A nanobody against SoxS, edit by edit

A tyrosine lying between two closely spaced cysteines marks this site on the regulatory protein SoxS from Rhodobacterales. The binder is a nanobody, numbered sequentially along its chain, as is the target. All structures and binding effects here are inferred by computation, not observed in experiments.

Target: MLRSRRTLISHIAAIALAGSAGLASAQELTLFMVEQKGCIYCERWHAEVGDAYPKTSEGRAAPLRPIDLRADPPEGVTFARRAVFTPTFILVRDGAEIARLEGYPGEDFFWPLLAEMLTDAGAVLEPGG

Starting nanobody: QVQLQESGGGLVQPGGSLRLSCSASGSNFIFYNMGWYRQALGKQRELVANIISSGSTKYIDSVKGRFTISRDNAKNMVYLQMNSLKPEDTAVYFCNAKRLLIRASDDEYYYWGQGTQVTVSS

Computed backbone of the complex, before any changes:
């Protein structure tokens, strides 16, 4: 049995659950980064972009989620095609792939390409990212 | 759209070398991952080597150590240096360009040249 439930006790306020539901209404973009051990250009992306990424408008709009090349997509996530390059960046909205970047073309080209994908997906990007 | 033109094929004896070239026009080369494929008579087209826009390469096992793919992004050129050629390498060789940014709704995101024949025979 399973399940259940344990929730917080008290307070009956099952209310906490209602609050959580409200947070799910934001833009639900995730940028999957398909990588593998020994991937030199994955390491380069981490060195050149990785630390800055969560601090940018792009990174806030589409948080990064690493995934190994050989791993299945998470439950509820469907990629349009199998990834065969590392790094491959796959933009997912509501569990479905909408675009991908197959390869890392260097910092100077990564940002404009990512911004194009995000804008096509309806993200609003502020200056600074 | 990117347009590809291969050159450098020909007839060569076993053990010999050839260098294939592929020029790209119509778009900025940095936005493509490039590759060489080959198709022997009666067989399916197969990957030989690819090189992503940042320079990383991958080869099928049968050509590792003998073939080298390289790219010159400033000149929009891709090369395949083929050394120690064997009769089994006989095929039409195709240059391929695949867009880095691919939308799930895209129905066309890679492009082929017309091919260049490589024949290895004694």
């Amino acid at each position: 049995m399973l399940r259940s439930r344990r929730t917080l006790i008290s307070h009956i306020a099952a209310i906490a659950l209602a609050g959580s539901a409200g947070l799910a209404s934001a833009q639900e973009l995730t940028l999957f980064m398909v990588e593998q051990k020994g991937c030199i250009y994955c390491e380069r992306w981490h060195a050149e972009v990785g630390d800055a990424y969560p601090k940018t408008s792009e990174g806030r709009a589409a948080p990064l989620r690493p995934i190994d090349l050989r791993a299945d997509p998470p439950e509820g996530v469907t990629f349009a095609r199998r990834a065969v390059f590392t790094p491959t960046f796959i933009l997912v909205r509501d569990g479905a792939e909408i675009a991908r970047l197959e390869g890392y073309p260097g910092e100077d080209f990564f940002w404009p390409l990512l911004a194009e994908m995000l804008t096509d997906a309806g993200a609003v990007l502020e200056p600074g990212g | 759209q990117v347009q590809l033109q291969e050159s450098g094929g020909g007839l060569v004896q076993p053990g010999g070398s050839l260098r294939l070239s592929c020029s790209a026009s119509g778009s900025n080369f940095i936005f493509y991952n490039m590759g060489w494929y080959r198709q022997a008579l009666g067989k399916q087209r197969e990957l030989v080597a690819n090189i992503i826009s940042s320079g990383s390469t991958k080869y099928i096992d049968s050509v590792k150590g003998r073939f080298t793919i390289s790219r010159d992004n400033a000149k929009n050129m891709v090369y395949l240096q083929m050394n120690s050629l064997k009769p089994e390498d006989t095929a039409v060789y195709f240059c391929n360009a695949k867009r880095l940014l691919i939308r799930a709704s895209d129905d066309e995101y890679y492009y082929w040249g017309q091919g260049t024949q490589v024949t290895v025979s004694s």

Every edit is to the binder, and each candidate is made from, and compared with, the best design so far, initially the starting nanobody.

1. What does L101→G + Y109→W do in CDR3?

Prediction: Binding is expected to diminish sharply, and the candidate cannot be placed reliably. Binder L101 originally rests against target helix residues L113, E116 and M117, while binder Y109 hydrogen-bonds to target R81. Glycine offers no side chain and tryptophan no hydroxyl, so either edit could be responsible.

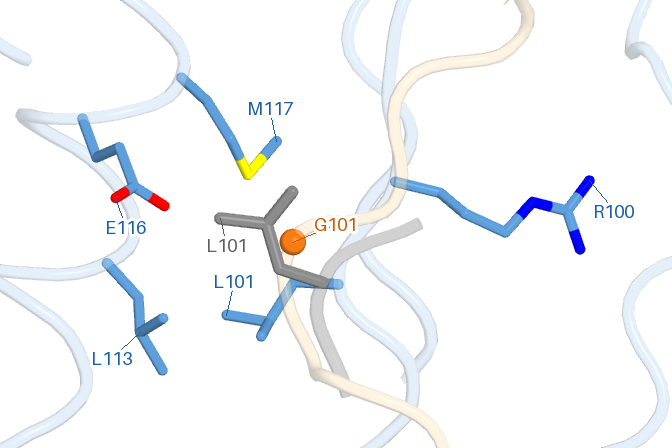
L101→G near target L113, E116 and M117, with the old side chain gray, the new one orange and target residues blue. Dashes in these pictures mark polar contacts in a single prediction; the text follows the consensus of the predictions, so the two can differ.

2. How does G55→W fare in CDR2?

Prediction: Computed affinity increases. Glycine only grazes target Y41, whereas tryptophan lies against target Y41, R44, Y104, P105 and G106 and hydrogen-bonds to Y41 through its backbone. The broad ring probably covers enough unused surface to outweigh hydrogen bonds lost at binder N33 and S54. This becomes the best design so far.

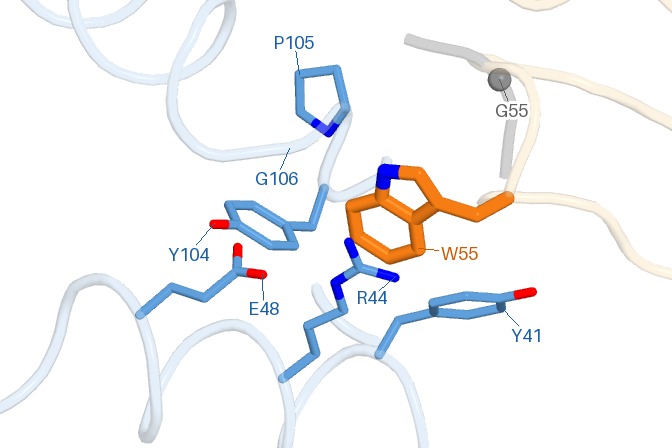
G55→W near target Y41, R44 and Y104, with the old binder laid onto the new pose.

3. What follows from W55→G + R103→S?

Prediction: The pair is strongly deleterious in silico. The tryptophan's packing disappears, and in CDR3 serine cannot replace arginine's salt bridges to target E116 and D120. With two separate patches stripped together, neither edit can take all the blame.

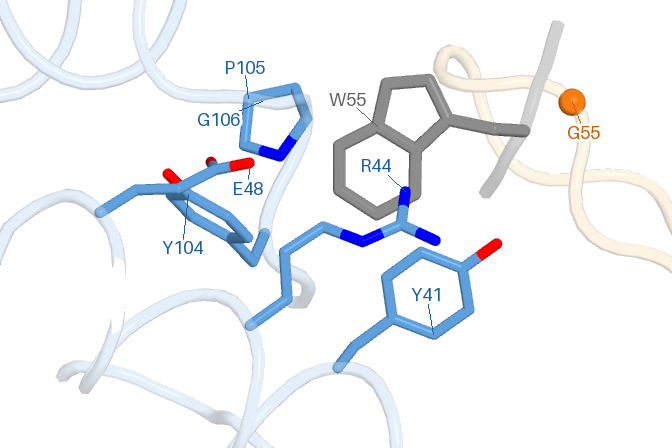
W55→G near target Y41, R44 and P105.

4. How does CDR3 respond to L100→P + R103→I?

Prediction: This candidate is far inferior by the score. Proline keeps a backbone hydrogen bond to target E102 but loses leucine's contact with target P105 and L113. Uncharged isoleucine forfeits both salt bridges. Either loss may contribute.

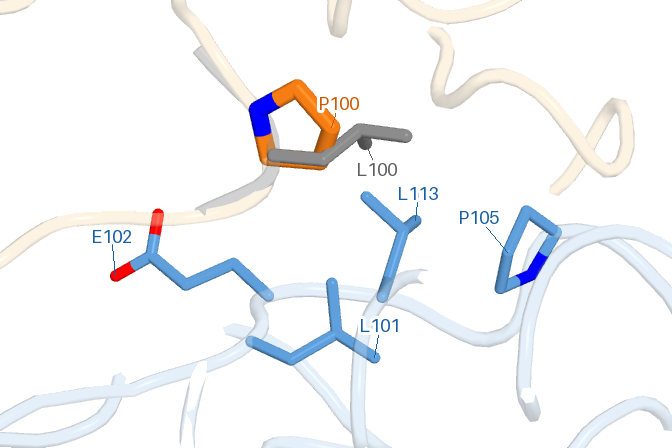
L100→P near target E102, P105 and L113.

5. What about S56→Y + Y110→R?

Prediction: The pair is predicted to be beneficial. In CDR2, serine contacts only target Y41; tyrosine adds target G103 and Y104 and a hydrogen bond to the backbone of target T86. Binder position 110, in CDR3, makes no lasting contact before or after. The contacts point to Y56, though this candidate does not isolate it. Both edits carry forward.

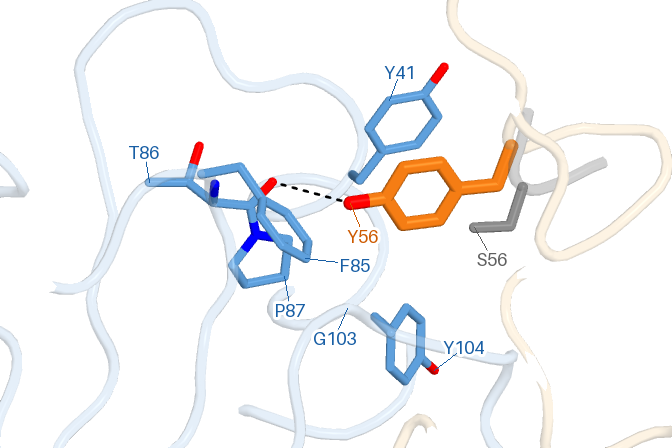
S56→Y near target Y41, T86, G103 and Y104.

6. Does T57→A change the picture in CDR2?

Prediction: The edit is about neutral in silico. Threonine's backbone hydrogen bond to target Y41 goes, while binder I52 and Y56 pick up target F85. The bond seems dispensable, perhaps offset by this repacking. The best design so far keeps T57.

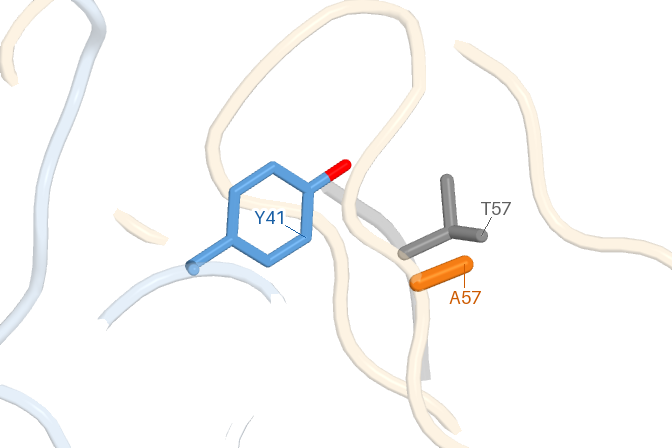
T57→A near target Y41.

7. What is the effect of I30→G in CDR1?

Prediction: The edit is predicted to boost binding. Isoleucine leans on target F109, which glycine hardly reaches, but binder F31 gains target P112 and binder L100 gains target L113. Less bulk or a more flexible backbone may let these neighbours settle against the helix. G30 joins the best design so far.

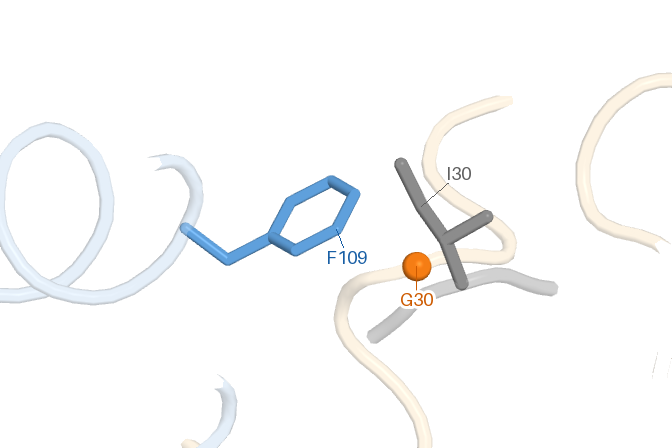
I30→G near target F109.

8. Where does Y56→R + L100→E lead?

Prediction: Modelled affinity decreases steeply. Arginine keeps target Y41 but loses Y104 and the bond to T86. Glutamate retains the backbone bond to target E102 yet gives up target P105 and L113, a nonpolar surface that probably suits a charge poorly. The two effects are not separated here.

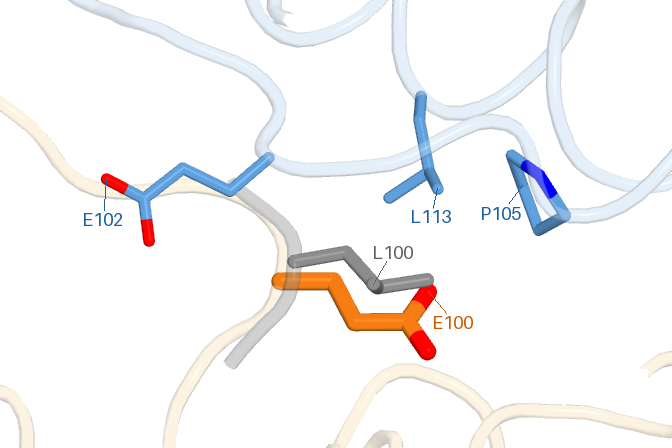
L100→E near target E102, P105 and L113.

9. How does G30→L + I102→V compare?

Prediction: It underperforms in silico. Leucine restores contact with target F109, but binder F31 and L100 lose target P112 and L113, consistent with crowding at position 30. In CDR3, the shorter valine keeps the backbone bond to target R100 but no longer rests on target E102, so it may share the cost.

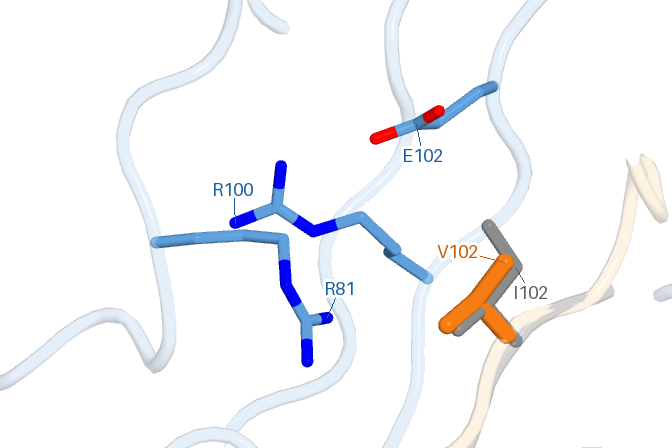
I102→V near target R100 and E102.

10. What comes of Y56→F + L101→I?

Prediction: By the score, this candidate is inferior. Phenylalanine keeps target Y41 and Y104 and adds P87 and G103, but lacks the hydroxyl to bond with target T86. Isoleucine still meets target E116 and M117, trading target L101 for L113. The missing hydrogen bond is a plausible cause, though the altered branching cannot be excluded.

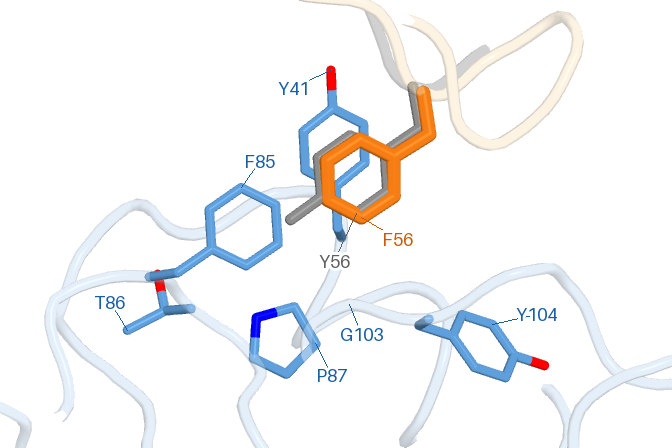
Y56→F near target Y41, T86, P87 and Y104.

11. And Y56→L on its own?

Prediction: Expected binding diminishes. Leucine holds on to target Y41 alone, losing Y104 and the bond to T86. This single edit suggests that a hydrophobic side chain is not enough, and that tyrosine's reach and polar tip are useful.

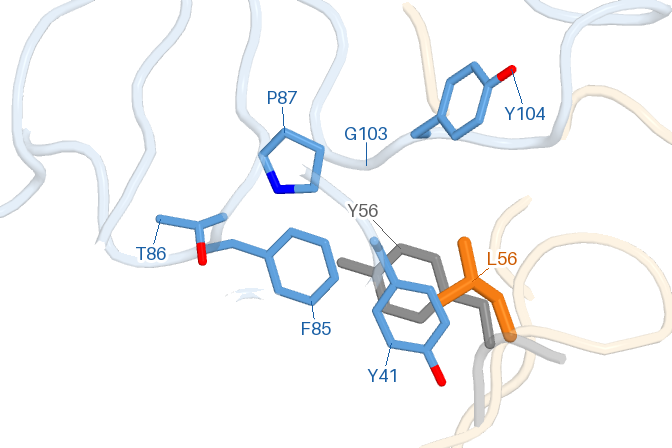
Y56→L near target Y41, T86 and Y104.

12. What happens with L101→N?

Prediction: Computed affinity is essentially unchanged. Like leucine, asparagine contacts target L101 and M117, and it adds hydrogen bonds to target E116 and the backbone of target L113. Binder R99 takes over the E116 salt bridge from R103. Polar bonds apparently can substitute for some nonpolar packing here. Leucine stays in the best design so far.

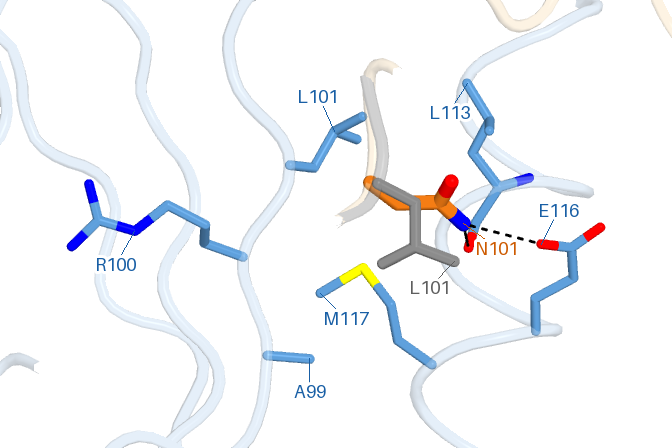
L101→N near target L101, L113, E116 and M117.

13. How does the binder take G30→F + R103→G?

Prediction: The combination is predicted to be deleterious. Phenylalanine reaches target F109 while binder F31 loses target P112, as with leucine at position 30. Glycine at 103 abandons the salt bridges to target E116 and D120. Both changes could matter.

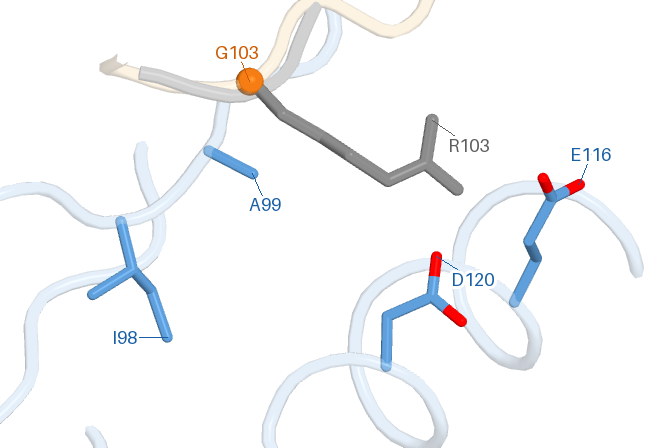
R103→G near target E116 and D120.

14. What does W55→G do alone?

Prediction: Predicted affinity decreases greatly. Glycine merely brushes target Y41, leaving the tryptophan's patch from target R44 to G106 uncovered, and binder Y56 loses its bond to target T86. The tryptophan appears both to grip the target and to position its neighbour.

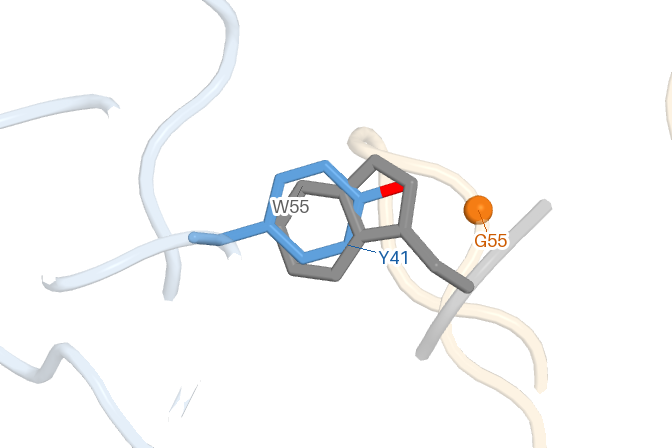
W55→G near target Y41, with the old binder laid onto the new pose.

15. What is the result of Y56→R by itself?

Prediction: The candidate underperforms in silico. Arginine lies along target Y41 and F85 but loses Y104 and the T86 bond, and new contacts from binder S53 to target P105 do not appear to compensate. The decline is smaller than in candidate 8, suggesting that L100→E adds a cost of its own there.

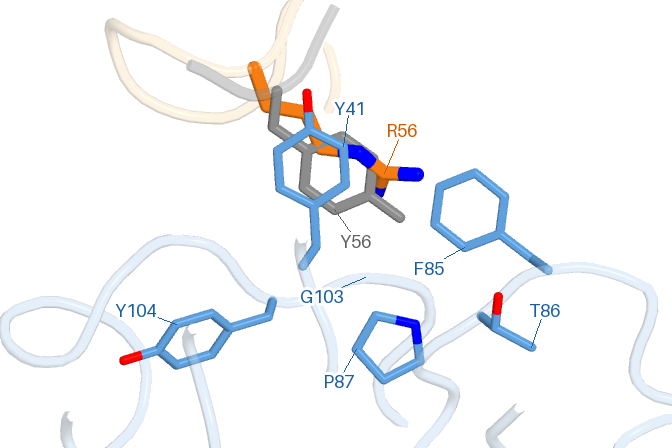
Y56→R near target Y41, F85, T86 and Y104.

The overall best is candidate 7, carrying I30→G + G55→W + S56→Y + Y110→R. It is far superior to the start by the score, and its interface is modelled with confidence.

Final nanobody: QVQLQESGGGLVQPGGSLRLSCSASGSNFGFYNMGWYRQALGKQRELVANIISSWYTKYIDSVKGRFTISRDNAKNMVYLQMNSLKPEDTAVYFCNAKRLLIRASDDEYRYWGQGTQVTVSS

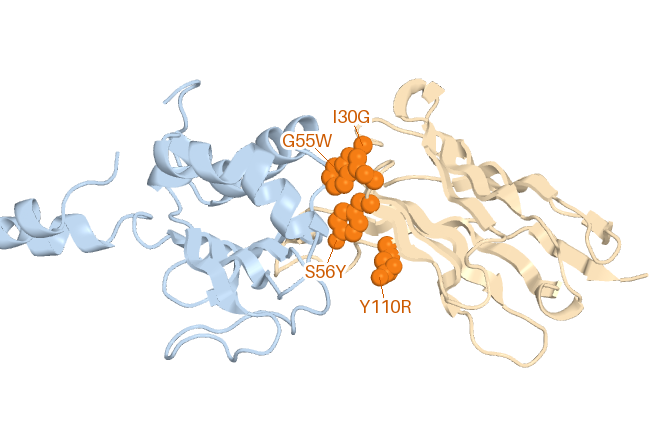
The whole final complex, with the target pale blue, the binder pale orange and side chains that differ from the start as orange spheres.

What does this target want from a binder?

The predictions favor two aromatic residues in CDR2: tryptophan at 55, spread over target Y41, R44 and Y104 to G106, and tyrosine at 56, reaching the backbone of target T86. In CDR1 they favor glycine at 30, with F31 against target F109, P112 and L113.

In CDR3, binder L100, I102 and A104 pair through their backbones with the target strand at E102, R100 and I98, while binder K98 forms a salt bridge with target E102. Position 100 appears to suit a nonpolar side chain, and 101 accepts leucine or asparagine. Arginine at 103 complements target E116 and D120, although it is only ever replaced alongside another edit.

The predictions argue against glycine at 55 and leucine or arginine at 56. Less directly, they disfavor bulk at 30, proline or glutamate at 100, and loss of the positive charge at 103.